User: The target is a transcription repressor from Hibiscus trionum.

Target sequence: MMVAPRTAEEKGAESVAVVKKSEDPYEDFKRSMLEMIMEKHMFEARDLEQLLQSFLSLNSKQHHRTIVDAFTEIWEALFCD

Starting nanobody, numbered sequentially like the target: QVQLVESGGGLVQAGGSLRLACIASGRTFSDYAMAWFRQAPGKEREFVAAINQSGDITYYGESVKGRFTISRDNAKNTVYLQMNRLKPEDTAVYFCAAGEFWLALVSRRGRADFWGQGTQVTVSS

The two are predicted to dock like this:
């Protein structure tokens, strides 16, 4: 099961994450991260590191590599092209 | 300006252990995330492990996960790599790296602001 923090529309459940059974966990994490980035206008590098920490704290260590891999793809698209 | 100096490399038999240290000189070590990379002859540089500024987030390359442990001591401006259950394929020059952003260090392209000169680790069978 994958757990992601949620957007401002779901702010009342900010500490409550969406839990998904996923056939493509990598793409699901990436989509969730992009949604948060766009909703909260998190385009500075420090903001993205904070978002990553949120994903890591909400998910067990077995998912951490998938989370980091998905987020580094986003990081490279935004800052390294 | 940060200078990074690695130590602790050497020759060890398979199954053995080594502890690498990397001492940073210069300003404000605690402002930098730290990582270890390695490069074997004829191969591209490979990410090994990273640790964030406070030391509470670590990340490991798949080939070393469960065998290597990264840690840091900000009071001594030092990052460590404890390498256990070493295998011949761990033979490489190990480089210490520093960067402002942990994500840059762990990305697929592995980008750091400062690099050490490396220390040789050789694992014999």
């Amino acid at each position: 099961m994958m757990v992601a923090p949620r957007t401002a529309e779901e702010k009342g459940a900010e500490s409550v994450a969406v839990v998904k059974k996923s056939e493509d966990p990598y793409e699901d994490f990436k989509r969730s991260m992009l949604e948060m980035i766009m909703e909260k206008h998190m385009f500075e590098a420090r903001d993205l590191e904070q978002l990553l920490q949120s994903f890591l704290s909400l998910n067990s260590k077995q998912h951490h590599r998938t989370i980091v891999d998905a987020f580094t793809e986003i990081w490279e698209a935004l800052f390294c092209d | 300006q940060v200078q990074l100096v690695e130590s602790g490399g050497g020759l060890v038999q398979a199954g053995g252990s080594l502890r690498l240290a990397c001492i940073a000189s210069g300003r404000t070590f605690s402002d930098y995330a730290m990582a270890w990379f390695r490069q074997a002859p004829g191969k591209e540089r490979e990410f090994v492990a990273a640790i964030n500024q406070s030391g509470d987030i670590t990340y490991y390359g798949e080939s070393v996960k469960g065998r290597f442990t990264i840690s840091r001591d900000n009071a001594k401006n030092t990052v460590y790599l404890q390498m256990n259950r070493l295998k011949p394929e761990d033979t490489a020059v190990y480089f210490c790296a520093a960067g402002e952003f942990w994500l840059a260090l762990v990305s697929r392209r592995g980008r750091a602001d400062f690099w050490g000169q490396g220390t040789q680790v050789t694992v014999s069978s």

All structures and binding outcomes here are computed predictions, not assay measurements.

Consider F101M with W102R in the binder's CDR3. The starting design has no reliable placement on the target, so neither aromatic residue has known contacts. Does the pair raise, lower, or preserve predicted binding?

Advisor: It lowers predicted binding, and the placement stays uncertain. Losing two rings may remove useful nonpolar surface, but neither mutation can be blamed individually.

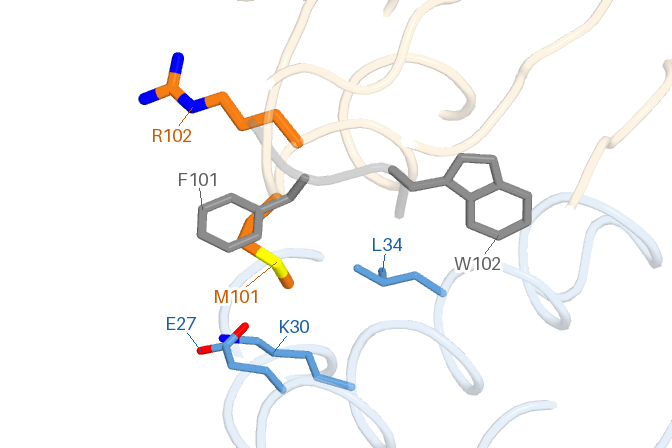
F101M and W102R near target E27, K30 and L34, with the parent overlaid on the mutant's pose; old side chains are gray, new ones orange and target residues blue. The close-ups each come from a single predicted structure, whose polar contacts are dashed; only those that persist from model to model count as bonds in the text.

User: How does I57R, at a CDR2 residue with no established partner, change predicted affinity?

Advisor: It probably lowers it. A compact hydrophobic side chain becomes long and charged, but without a trustworthy pose, contacts cannot explain the decline.

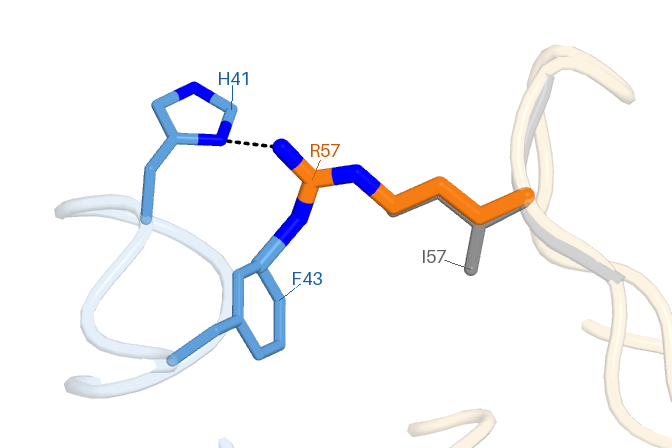
I57R near target H41 and F43, with the parent overlaid on the mutant's pose.

User: Would L103W in CDR3, where the leucine's contacts are unknown, leave the binder binding any differently from the parent?

Advisor: No, essentially no differently in the prediction. The larger hydrophobic side chain leaves the pose unresolved, and the parent stays.

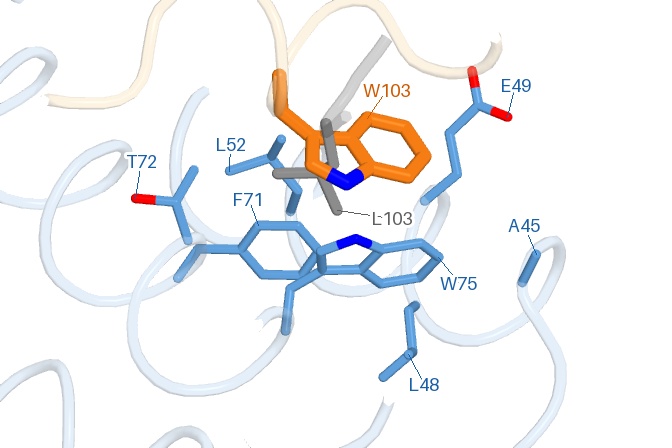
L103W with target A45, L48, E49, L52, F71, T72 and W75.

User: So if I introduce F101N, still with no known partners for F101, does binding go down?

Advisor: Yes, it is predicted to drop. The mutant has no dependable placement either, though trading a ring for a small polar amide plausibly costs hydrophobic surface.

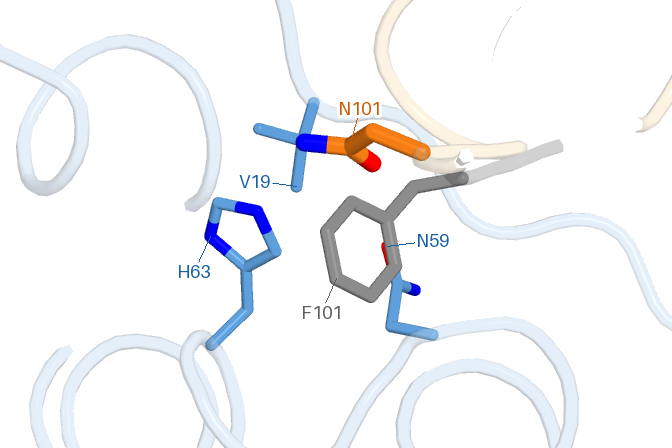
F101N near target V19, N59 and H63, with the parent overlaid on the mutant's pose.

User: If we introduced Y59G in CDR2 together with L103R, neither at a defined contact, should we expect the binder to improve?

Advisor: No, expect a decline. The pose remains unclear, and the effect of removing a ring cannot be separated from that of adding a charge.

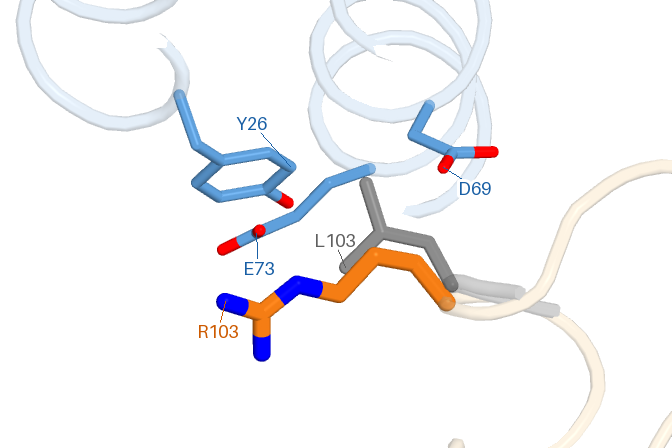
L103R near target Y26, D69 and E73, with the parent overlaid on the mutant's pose.

User: Should I expect E100Y, at a CDR3 glutamate with no assigned partner, to boost binding?

Advisor: No, expect a decline. The negative charge may be useful, but neither design is placed well enough to show why.

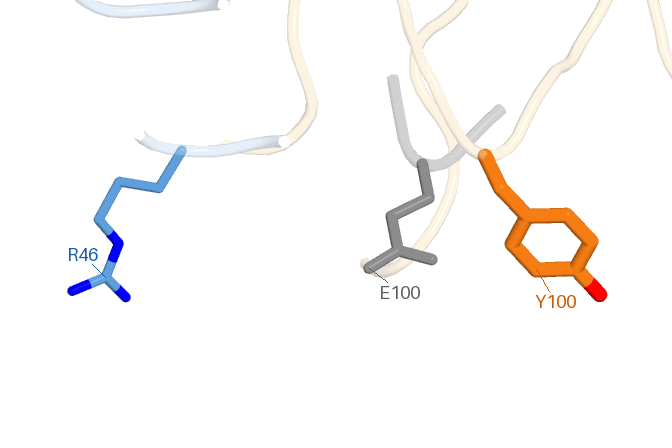
E100Y with target R46.

User: Consider Y59K alone, with the tyrosine's contacts still undetermined. Does it raise, lower, or preserve predicted binding?

Advisor: It lowers predicted binding. No convincing pose emerges, so I can only infer that a flexible, charged chain is a poor substitute for this ring.

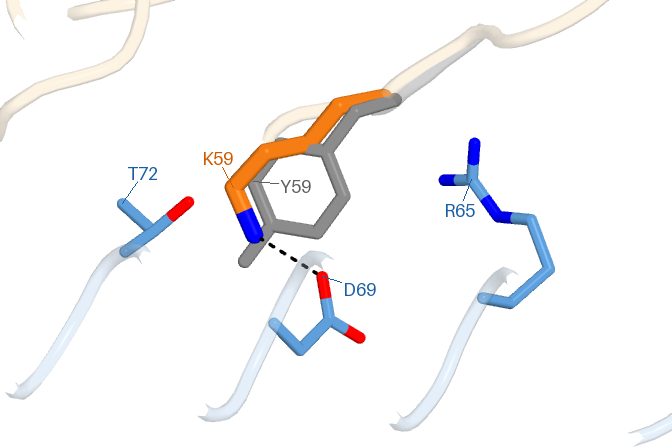
Y59K near target R65, D69 and T72, with the parent overlaid on the mutant's pose.

User: How does R111Q, further along CDR3 and also without known contacts, change predicted affinity?

Advisor: It probably raises it, and this mutant becomes the parent. The binder now takes a defined position against the target's helices, with Q111 just grazing target W75 and C80. Such light contact hardly explains the gain. Removing the positive charge may help the loop settle.

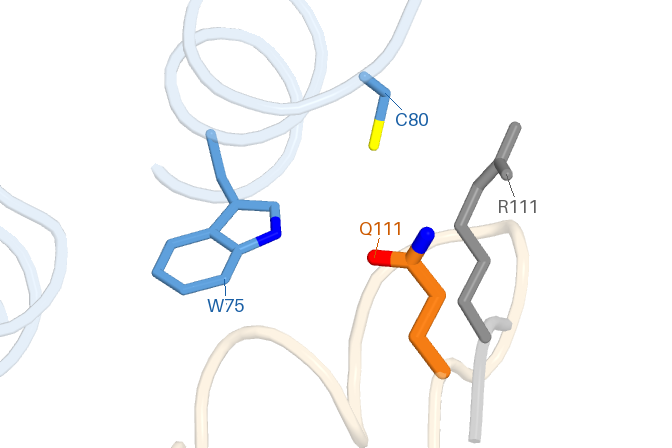
R111Q with target W75 and C80.

User: Binder S107 in CDR3 lies against target T72 and E76. Would S107T leave binding any different from this parent's?

Advisor: Yes, it is predicted to be much weaker, and the defined pose is lost. Threonine keeps the hydroxyl but adds a branching methyl group, which may crowd the helix or distort the loop.

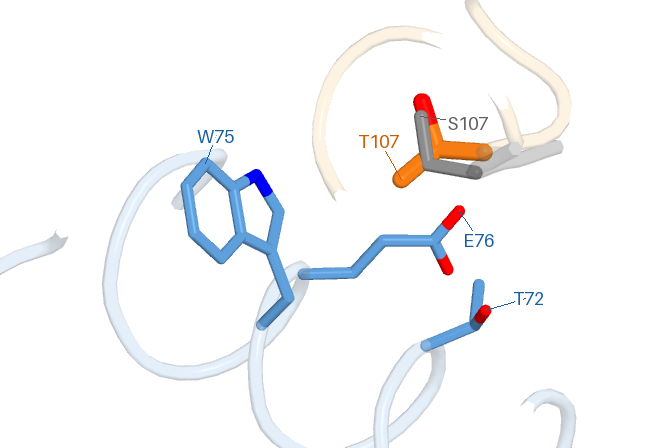
S107T with target T72, W75 and E76.

User: Binder I57 rests on target L56. So if I introduce I57L, does binding go down?

Advisor: No, it holds steady in the prediction, and the parent is unchanged. Leucine still meets L56, as suits a similarly sized hydrophobic residue. Elsewhere, binder L103 gains side-chain contact with target E49, while binder E100 loses its salt bridge to target R46. Those changes may offset each other.

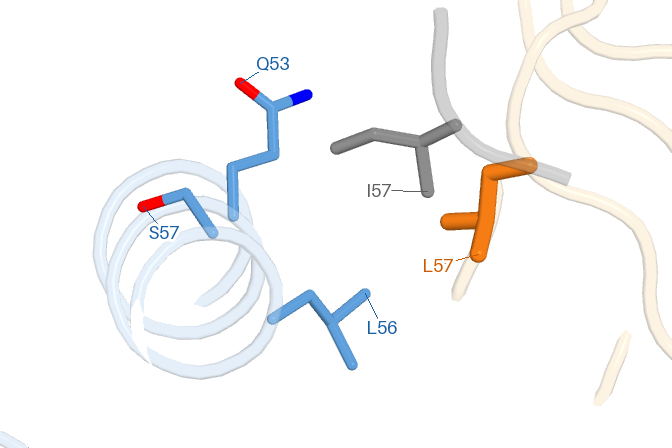
I57L with target Q53, L56 and S57.

User: Binder L103 nestles among target L48, L52, F71, T72 and W75, and its backbone hydrogen-bonds to E49. If we introduced L103N, should we expect improvement?

Advisor: No, expect a steep decline, with no reliable pose left. Asparagine is close to leucine in size, but burying its amide in this largely nonpolar pocket is probably costly.

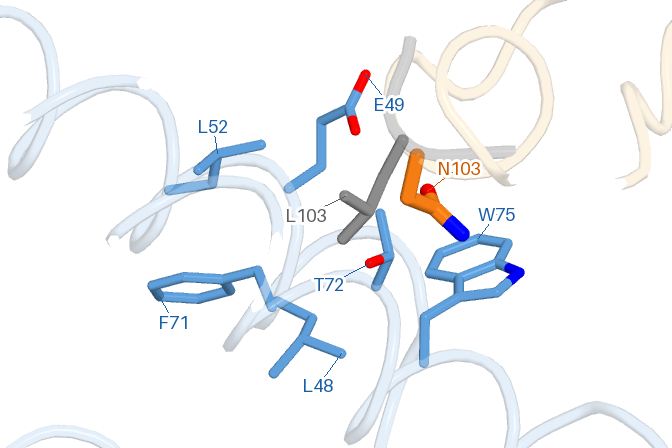
L103N overlaid on the parent's pose, with target L48, E49, L52, F71, T72 and W75.

User: Binder W102 covers target L52, L56 and V68, with a backbone hydrogen bond to E49. Should I expect W102Y to boost binding?

Advisor: No, expect a large decline. The placement becomes uncertain, so being aromatic is evidently not enough. Tyrosine's hydroxyl may end up against the greasy patch without a hydrogen-bonding partner.

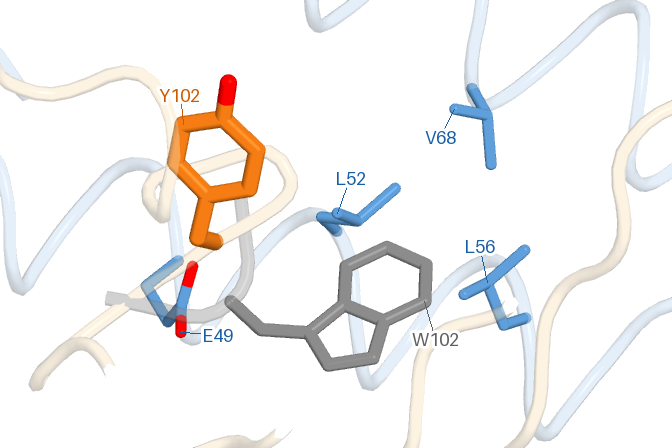
W102Y overlaid on the parent's pose, with target E49, L52, L56 and V68.

User: Consider G99D with W102F. G99, in CDR3, has no persistent target contact, and W102 sits on that same patch. Does the pair raise, lower, or preserve predicted binding?

Advisor: It raises predicted binding, and both mutations join R111Q in the parent. F102 keeps the backbone bond to target E49 and the contacts with L52 and V68, though not L56. D99 makes no lasting contact. Binder Y59 now also leans on target D69, and binder L103 on target E49.

A ring without a hydroxyl may suit the patch, or aspartate may shape the loop. The credit cannot be divided between them.

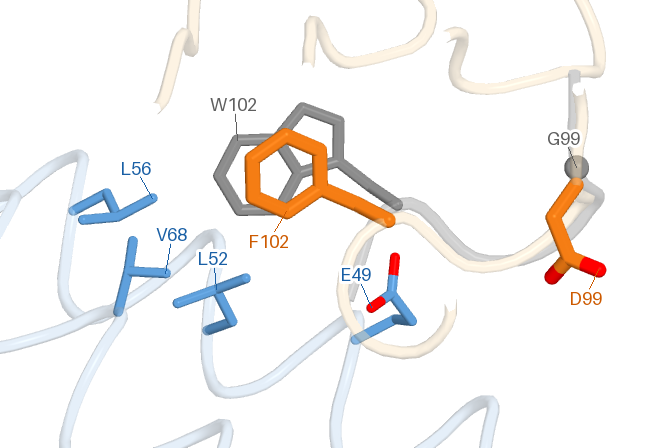
W102F and G99D with target E49, L52, L56 and V68.

User: Binder Y59 lies along target R65, V68 and D69, hydrogen-bonding to R65 and D69. How does Y59I change predicted affinity?

Advisor: It probably lowers it. Isoleucine still touches R65 and V68, but the hydrogen bonds and the D69 contact disappear, as does binder L103's side-chain contact with target E49. This partly charged surface seems to favor tyrosine's combination of ring and hydroxyl.

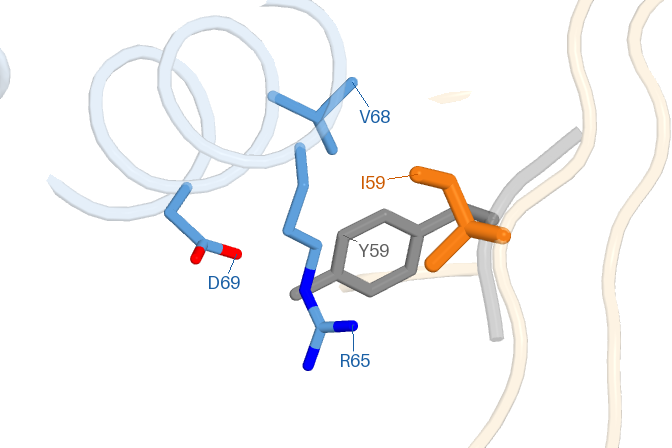
Y59I with target R65, V68 and D69.

User: Would Y59G, at that same tyrosine beside target R65, V68 and D69, leave binding any different from the parent's?

Advisor: Yes, the modelled binding is far weaker, and the binder loses its settled position. Glycine gives up even the nonpolar contact that isoleucine retains, and adds flexibility, which may explain the larger loss.

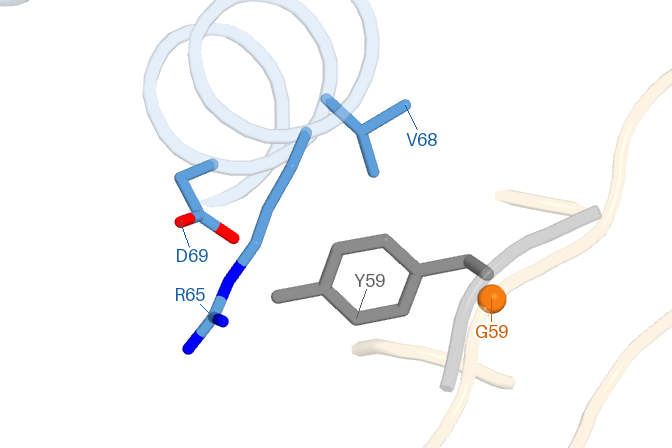
Y59G with target R65, V68 and D69.

User: Binder E100 forms a salt bridge with target R46, while F102 touches target L52 and V68 and bonds to E49 through its backbone. So if I introduce E100S with F102W, does binding go down?

Advisor: Yes, it is predicted to drop sharply, and the pose becomes unreliable. Serine cannot replace the salt bridge, which fits the earlier decline with E100Y. But tryptophan may also fit poorly alongside D99, so the cause is not isolated.

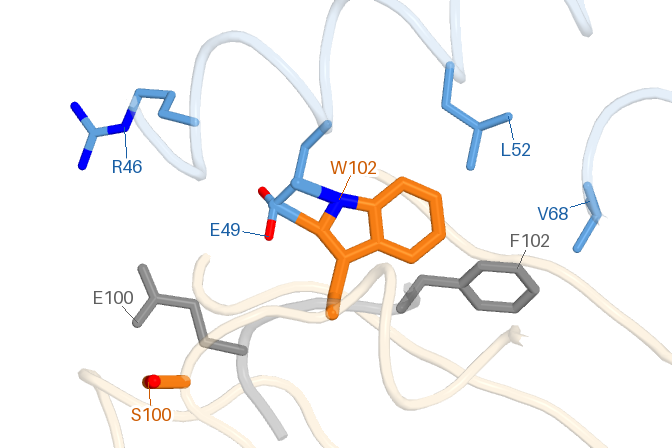
E100S and F102W with target R46, E49, L52 and V68.

User: Binder I57 still contacts target L56. If we introduced I57L into the current parent, should we expect improvement?

Advisor: Yes, improvement is expected, and I57L is carried forward. Leucine keeps L56 and also reaches target V68. The same mutation was neutral before G99D and W102F, so context matters. Perhaps the smaller ring at 102 leaves room for leucine on their shared hydrophobic patch.

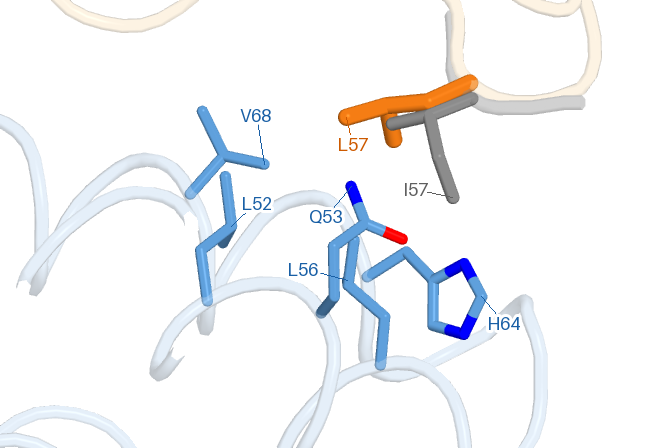
I57L with target L52, Q53, L56, H64 and V68.

User: Binder F101 sits against target A45, R46, E49 and W75. Should I expect F101M to boost binding?

Advisor: No, expect a large decline. Methionine touches the same residues, so the contacts alone do not explain it. A flat, rigid ring may fill this site better than a flexible chain does.

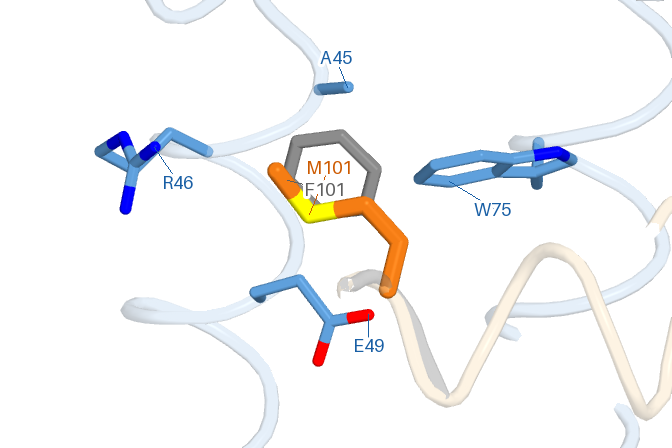
F101M with target A45, R46, E49 and W75.

User: Consider F101N in this parent, where the ring has those same target neighbors. Does it raise, lower, or preserve predicted binding?

Advisor: It lowers predicted binding greatly, and no credible pose survives. Asparagine is shorter and polar, and probably cannot cover the site. Together with the methionine result, this suggests that both shape and hydrophobicity matter.

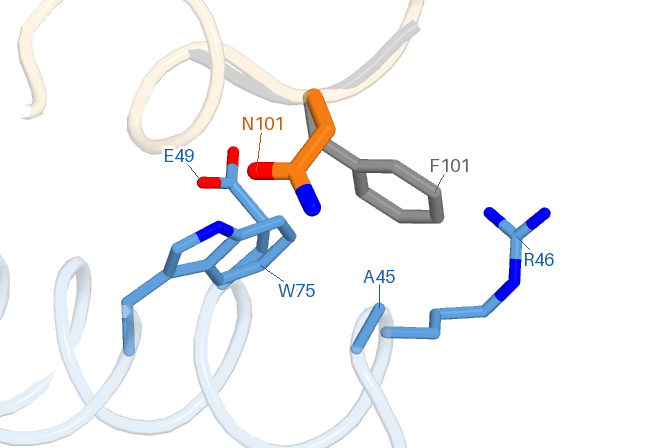
F101N overlaid on the parent's pose, with target A45, R46, E49 and W75.

User: Which design is best overall?

Advisor: The one carrying I57L, G99D, W102F and R111Q. It is predicted to bind far better than the start, although confidence in its interface is only moderate.

Final sequence: QVQLVESGGGLVQAGGSLRLACIASGRTFSDYAMAWFRQAPGKEREFVAAINQSGDLTYYGESVKGRFTISRDNAKNTVYLQMNRLKPEDTAVYFCAADEFFLALVSRRGQADFWGQGTQVTVSS

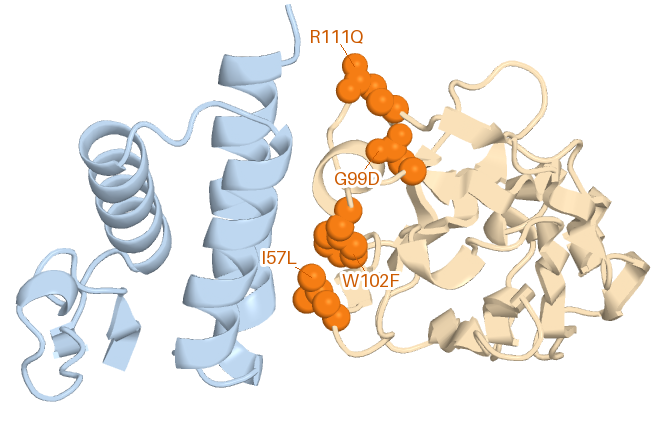
The final complex, with the target pale blue, the binder pale orange and side chains that differ from the start as orange spheres.

User: What does this target want from a binder?

Advisor: The predictions favor a hydrophobic CDR3 stretch laid across the target's helices. Binder 101 does best as phenylalanine against target A45, R46, E49 and W75. Position 102 favors phenylalanine beside target V68, at least when paired with D99. Position 103 needs a nonpolar side chain such as leucine among target L48, L52, F71 and W75. The backbones of 102 and 103 hydrogen-bond to target E49.

In CDR2, the predictions favor leucine at 57, extending the hydrophobic contact over target L56 and V68, and tyrosine at 59, lying on target R65 and V68 and hydrogen-bonding to D69.

Around this core, binder E100 pairs with target R46, small S107 fits against target E76, and glutamine does better than arginine at 111. Other contacts are untested by mutation: binder A104 touches target W75, binder R108 bonds to target E76 through its backbone, and framework E62 forms a salt bridge with target R65, which also has the like-charged binder K65 nearby.

The predictions disfavor polar side chains at 101 and 103, arginine at 57, and giving up Y59 or E100. Even conservative-looking mutations deserve caution, since F101M, W102Y and S107T each bring a large predicted loss.